Changes to a nanobody against a CENP-V/GFA domain-containing protein

The target is a CENP-V/GFA domain-containing protein from Gammaproteobacteria.

Target sequence: MHKGSCLCGRVRYEYSGGIDEVSMCHCKQCQKAQGSAFVAVAPILSEGFHITEGACYLKEYRASPNKSRVFCAECGSPLCSARDDRPEVKRLRLGTLGYPRAAK

Starting nanobody, numbered sequentially along the chain: EVQLVESGGGLVQPGGSLRLSCAASGFTISDYDMAWFRQAPGKEREFVAESDVYGGRVYGASVVGRFTMSRDDSKNTVYLQMNSLRAEDTAVYYCAAFYDDDDYPGETYWGQGTLVTVSS

Predicted starting complex, target first:
């Protein structure tokens, strides 16, 4: 079981599948969406991915007719992307793995 | 002119192995997420495996550990190695290609399918 969140910790998720192979995406949309030269991503099964907290903070950007990018509306953290014509797979932003450190 | 052609299906005993191939023509698979789906009679399609353009791979929960997907960009072909086959793996297997670059209005391509029957 993998667990993750957005930067502010309002949105939290769990993923019950494996994350064995990591990719570095250099596509223009990923660079713009993340403000980075590349993004570490992995394909995951949608059926194993569940938002456990803060679903009300999620916002979707429609990047193209078939593609959505989901992020936290409070802090801007990108979480995943998906295609409408293959909803069985999402692309997880691996920088969201783990929870943020407790504010103490 | 764009085609995905699956081959390698057939009749196999439980516990056996098969290797499916999907040859693409009319486009280069290097720009596409390549995937295998299957559909048994009377059931909805089931995701089997994907090999994305970045080298990531993901497998459906019912086949993980038994099936291995690979791609050979020099032959414009993807493969599905199916081991430890079970009766519930009986289905028509489809190859699909999904364009992932939003700078080009991508098209999705599907093959015609190849039948795999697992029966004693």
């Amino acid at each position: 079981m993998h667990k993750g969140s957005c930067l502010c910790g309002r949105v939290r998720y769990e993923y019950s599948g494996g994350i064995d192979e990591v990719s570095m995406c250099h596509c223009k949309q990923c660079q713009k969406a993340q403000g980075s030269a590349f993004v570490a991503v992995a394909p995951i099964l949608s059926e194993g991915f569940h938002i456990t907290e803060g679903a009300c903070y999620l916002k979707e950007y429609r990047a193209s007719p078939n593609k959505s990018r989901v992020f936290c509306a409070e802090c801007g953290s990108p979480l995943c992307s998906a295609r409408d014509d293959r909803p069985e797979v999402k692309r997880l932003r691996l920088g969201t793995l783990g929870y943020p450190r407790a504010a103490k | 002119e764009v085609q995905l052609v699956e081959s390698g299906g057939g009749l196999v005993q439980p516990g056996g192995s098969l290797r499916l191939s999907c040859a693409a023509s009319g486009f280069t698979i290097s720009d596409y997420d390549m995937a295998w789906f299957r559909q048994a009679p009377g059931k909805e399609r089931e995701f089997v495996a994907e090999s994305d353009v970045y080298g990531g791979r993901v497998y459906g929960a019912s086949v993980v550990g038994r099936f291995t997907m690979s791609r050979d960009d020099s032959k414009n072909t993807v493969y599905l190695q199916m081991n430890s086959l079970r009766a519930e793996d009986t289905a028509v297997y489809y190859c699909a290609a999904f364009y992932d670059d939003d700078d080009y209005p991508g098209e999705t391509y599907w093959g015609q399918g190849t039948l795999v029957t697992v029966s004693s």

All structures, and all effects of a change on binding, are computed rather than measured.

Do Glu50Gln and Asp103Asn strengthen the nanobody's binding to the target? No, predicted binding gets much weaker, and no reliable pose emerges. In the reference, so far the starting design, the binder's Glu50 in CDR2 forms salt bridges with target Arg86 and Arg91, while its Asp103 in CDR3 has no steady partner. Losing the charge at 50 is the likelier cause.

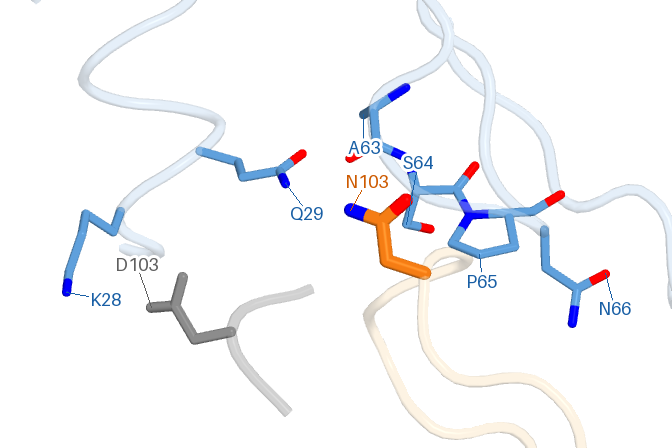
Asp103Asn overlaid on the reference pose, with the old side chain gray, the new one orange, and target residues including Gln29 and Ser64 blue. The close-ups each come from a single predicted structure, whose polar contacts are dashed; the discussion ignores those that don't recur across predictions.

Do Val58Ile and Thr108Tyr do anything to binding at all? Yes, they are predicted to weaken it sharply, leaving the pose uncertain. The binder's Val58 in CDR2 rests against target Pro43, Ile44, Leu45 and Val89, and its Thr108 in CDR3 hydrogen-bonds to target Arg83 and Asp85. Either larger side chain could crowd its site.

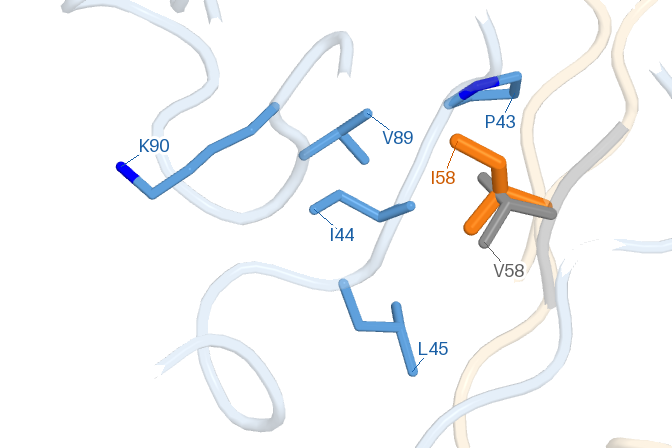
Val58Ile overlaid on the reference pose beside target Pro43, Ile44, Leu45 and Val89.

How does a binder with Arg57Lys and Asp101Tyr compare with the reference? It probably outperforms it, and becomes the new reference. In CDR2, the salt bridge from Arg57 to target Glu21 gives way to a lysine that only grazes target Glu21 and Pro43. In CDR3, Tyr101 lies against target Cys27, where aspartate had no stable contact. The added packing may outweigh the lost bridge, though neither change is tested alone.

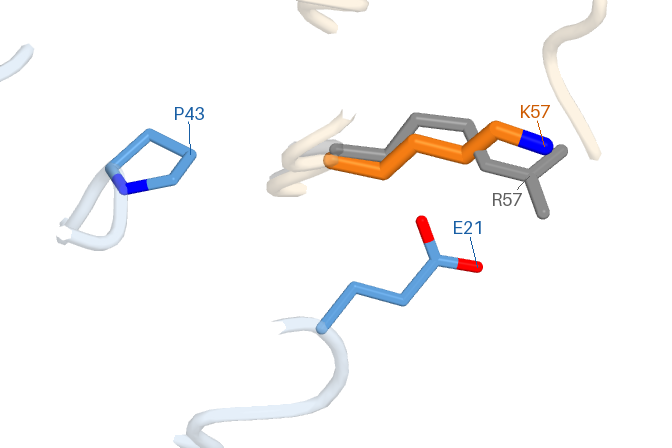
Arg57Lys beside target Glu21 and Pro43.

Does the variant with Glu50Gly and Gly55Ala bind more tightly than the reference? No, modelled binding is far weaker, with no dependable pose. Glycine removes the carboxylate that pairs with target Arg86 and Arg91, again suggesting that this charge matters. The binder's Gly55 only brushes target Glu21 and Ser23, but alanine there could also strain CDR2.

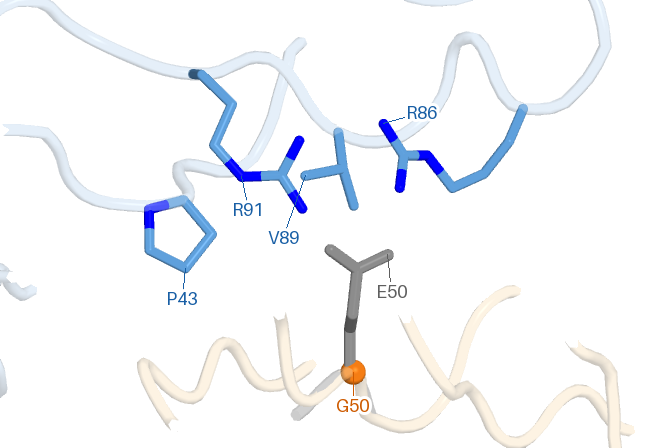
Glu50Gly overlaid on the reference pose near target Arg86 and Arg91.

Does the variant with Tyr54Phe and Phe98Glu bind less well than the reference? Yes, much less well in the prediction, and its placement is unclear. The binder's Tyr54 in CDR2 sits against target Ser23, Cys25 and Arg91, and its Phe98 in CDR3 against target Arg83, Asp85 and Arg86. Glutamate removes a broad ring and brings a like charge near target Asp85, though losing the tyrosine hydroxyl may hurt too.

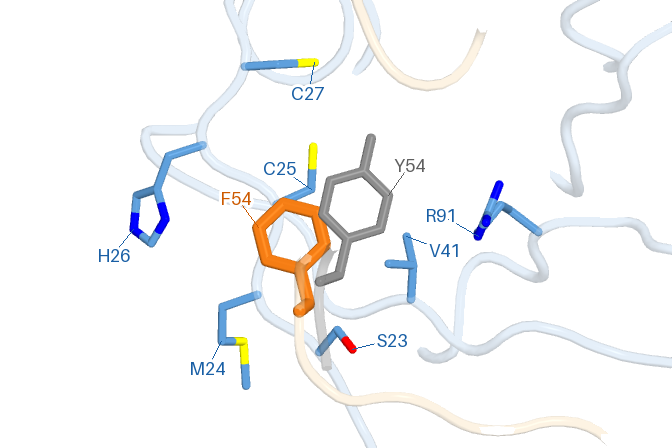
Tyr54Phe overlaid on the reference pose near target Ser23, Cys25 and Arg91.

Do Val58Leu and Tyr59Gln strengthen binding? No, computed binding gets much weaker. Like valine, the binder's Leu58 meets target Pro43, Ile44, Leu45 and Val89, and its CDR2 neighbor at 59 skims target Leu45 before and after. The contacts do not explain the drop.

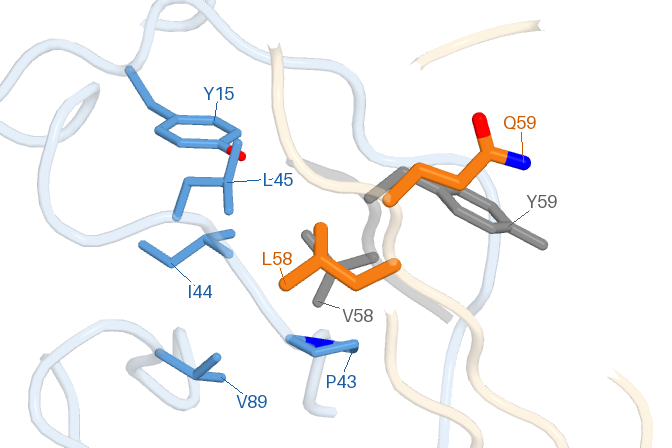
Val58Leu and Tyr59Gln with target Pro43, Ile44, Leu45 and Val89.

Do Glu50Arg and Pro105Thr affect binding at all? Yes, they are expected to weaken it greatly, and the binder finds no convincing pose. Arginine puts a positive charge where glutamate paired with target Arg86 and Arg91, so repulsion is plausible. The binder's Pro105 in CDR3 has only glancing contact with target Ser64 and Asn66 to lose.

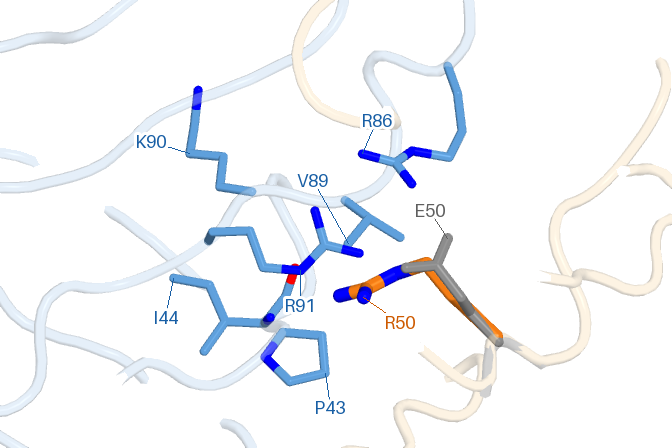
Glu50Arg overlaid on the reference pose near target Arg86, Val89 and Arg91.

How does the pairing of Asp103Asn and Pro105Thr fare against the reference? It probably matches it, and is not kept. The binder's Asp103, which now lies against target Gln29, becomes an asparagine that hydrogen-bonds to it, while Thr105 makes no lasting contact. The backbone of binder Asp102 gains a hydrogen bond to target Ser64, and binder Thr108 loses its bond to target Arg83. This tolerance points to the Glu50 replacements as the trouble in the earlier steps containing these changes.

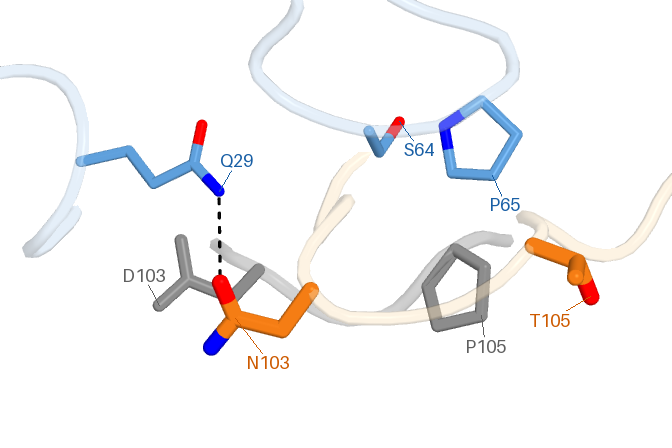
Asp103Asn and Pro105Thr with target Gln29, Ser64 and Pro65.

Does the variant with Asp33Thr and Tyr101Ile bind more tightly than the reference? Yes, it is predicted to, and it becomes the reference. In CDR1, Thr33 gives up salt bridges to target Arg86 and Arg91 and merely grazes the former, while Ile101 loses the packing on target Cys27. Elsewhere, binder Lys57 gains a backbone-to-backbone hydrogen bond with target Glu21. The binder may seat itself better, since the local losses cannot explain the gain.

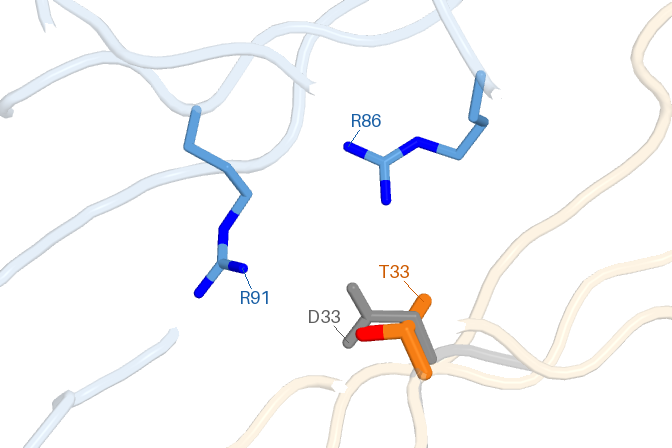
Asp33Thr beside target Arg86 and Arg91.

Does the variant with Ile101Tyr and Tyr104Glu bind less well than the reference? Yes, far less well as modelled. The restored Tyr101 scarcely reaches target Cys27, and CDR3 position 104 has no steady partner either way. However, binder Asp102 loses its hydrogen bond to the backbone of target Lys28. Another negative charge may disturb this already acidic loop.

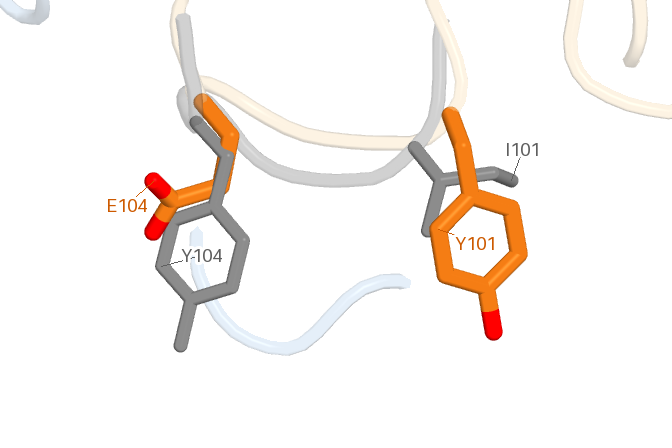
Ile101Tyr and Tyr104Glu, with no target residue close enough to draw.

Do Tyr54Phe and Lys57Arg strengthen binding? No, predicted binding falls steeply. Binder position 54 trades packing on target Met24 for target Arg91 and gains a backbone hydrogen bond to target Ser23. Arg57 forms a salt bridge with target Glu21 in place of lysine's backbone bond. Binder Asp100 gains a bridge to target Arg83, while binder Asp102 lets go of target Lys28. The new bridges may be poor substitutes for bonds to the target's backbone.

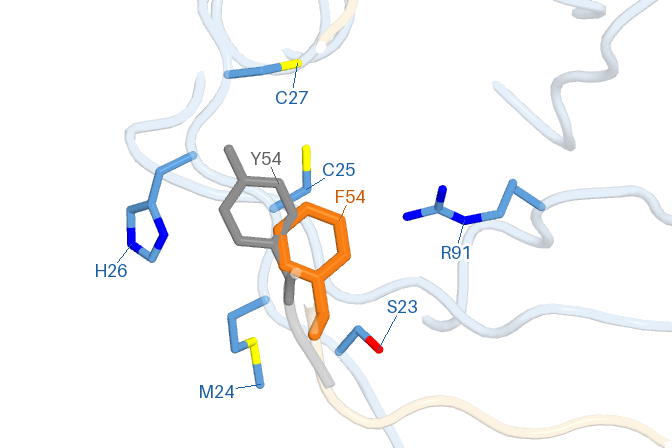
Tyr54Phe with target Ser23, Met24, Cys25 and Arg91.

Do Phe98Ala and Asp102Asn make any difference to binding? Yes, computed binding is much weaker, with no trustworthy pose. Alanine cannot cover target Arg83, Asp85 and Arg86 as the ring does. Asparagine may also be a poorer partner than aspartate for the backbone of target Lys28 and Gln29, so either loss could be responsible.

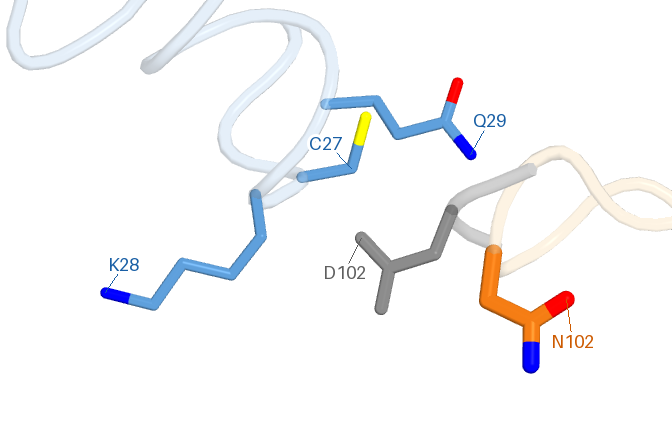
Asp102Asn near target Cys27, Lys28 and Gln29.

How does a binder with Lys57Ile and Phe98Arg measure up to the reference? It probably underperforms by a wide margin, and its pose is unresolved. Arginine at 98 would face like charges on target Arg83 and Arg86, and branched isoleucine at 57 might disturb the backbone pairing with target Glu21.

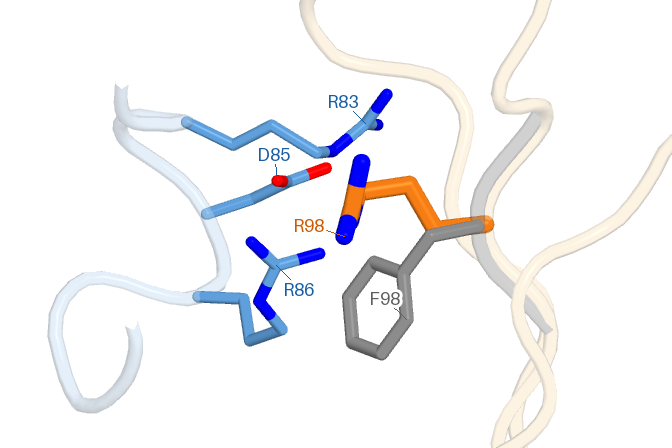
Phe98Arg overlaid on the reference pose beside target Arg83, Asp85 and Arg86.

Does the variant with Tyr54Leu and Tyr59Phe bind more tightly? No, binding is expected to be far weaker, and no clear pose forms. Leucine may not reproduce the flat surface that binder Tyr54 offers target Ser23, Met24 and Cys25. Binder Tyr59 only brushes target Glu21 and Leu45, but its hydroxyl could matter too.

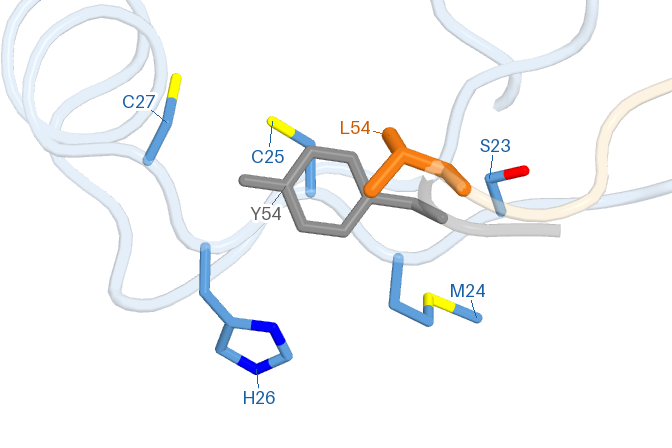
Tyr54Leu near target Ser23, Met24 and Cys25.

Does the variant with Tyr54Phe and Tyr59Met bind less well than the reference? Yes, much less well by prediction, again without a settled pose. Keeping a ring for target Ser23, Met24 and Cys25 is not enough here. The cause could be the missing hydroxyl at binder position 54, the missing tyrosine at 59, or both.

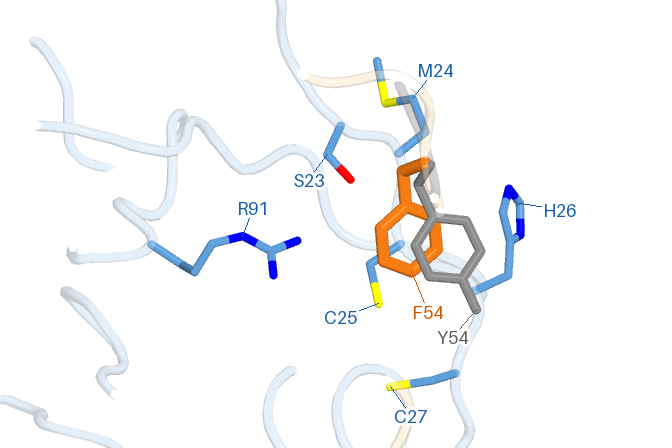
Tyr54Phe overlaid on the reference pose near target Ser23, Met24 and Cys25.

Do Lys57Arg and Tyr59Val strengthen binding? No, modelled binding gets much weaker. Arg57 again swaps the backbone bond with target Glu21 for a salt bridge, and Val59 just skims target Leu45. Between them, binder Val58 loses contact with target Ile44 and Val89, suggesting that its neighbors help hold it on this hydrophobic patch.

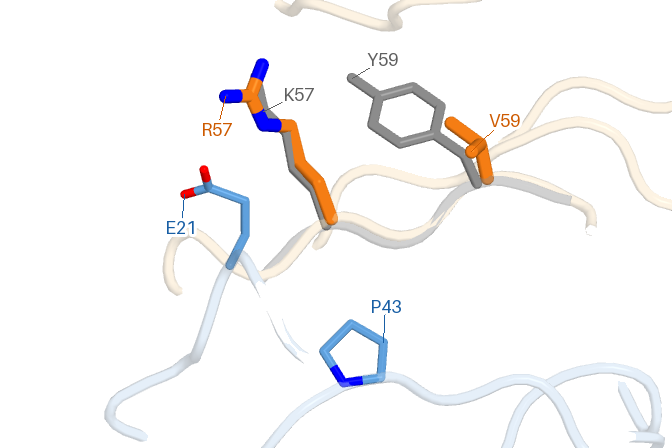
Lys57Arg and Tyr59Val with target Glu21 and Pro43.

Do Val58Leu and Phe98Trp alter binding at all? Yes, they are predicted to weaken it severely, and the binder cannot be placed reliably. Both keep hydrophobic character but add bulk, which may fit poorly at the patch around target Ile44 or against target Arg83, Asp85 and Arg86.

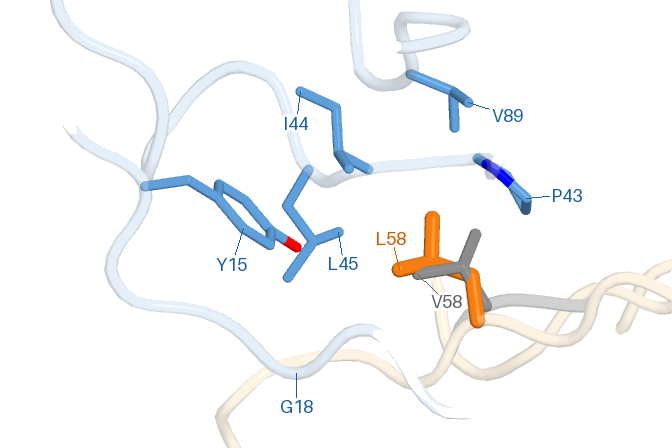
Val58Leu near target Pro43, Ile44, Leu45 and Val89.

The best design overall carries Asp33Thr, Arg57Lys and Asp101Ile. It is predicted to bind far better than the start, with moderate confidence in the modelled interface.

Final sequence: EVQLVESGGGLVQPGGSLRLSCAASGFTISDYTMAWFRQAPGKEREFVAESDVYGGKVYGASVVGRFTMSRDDSKNTVYLQMNSLRAEDTAVYYCAAFYDIDDYPGETYWGQGTLVTVSS

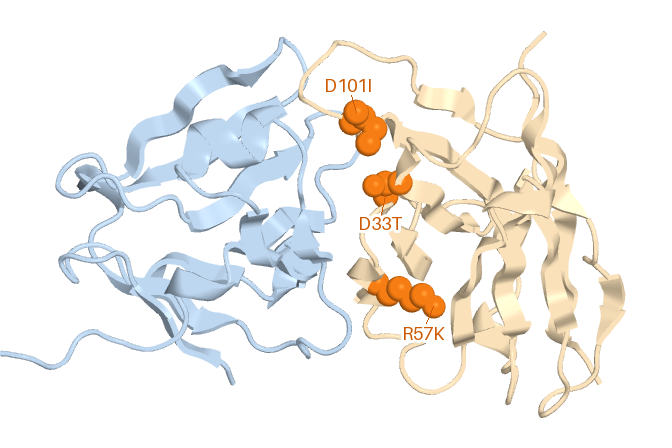
The final complex, with the target pale blue, the binder pale orange and side chains that differ from the start as orange spheres.

The predictions favor a binder that meets the target's basic residues with well-placed acids: Glu50 for target Arg86, Asp52 and Asp100 for target Arg91, and Asp103 for target Lys67 and Arg69. Not every acid is needed, since the best design has threonine at 33 and isoleucine at 101, and an earlier one tolerates asparagine at 103.

For packing, they favor compact Val58 on target Pro43, Ile44, Leu45 and Val89, aromatic Phe98 across target Arg83, Asp85 and Arg86, and Tyr54 along target Ser23 to Cys25. The binder's Gly56, Lys57 and Asp102 hydrogen-bond to the target's backbone, and its Thr108 to target Arg83 and Asp85. Its framework residues Phe37, Arg45 and Phe47, never varied, gather around target Glu88.

The predictions argue against removing or reversing the charge at binder position 50, enlarging 58 or 108, replacing Phe98 or the tyrosines at 54, 59 and 104, and returning to arginine at 57. Because every step pairs its changes, these preferences remain inferences, best supported for Glu50.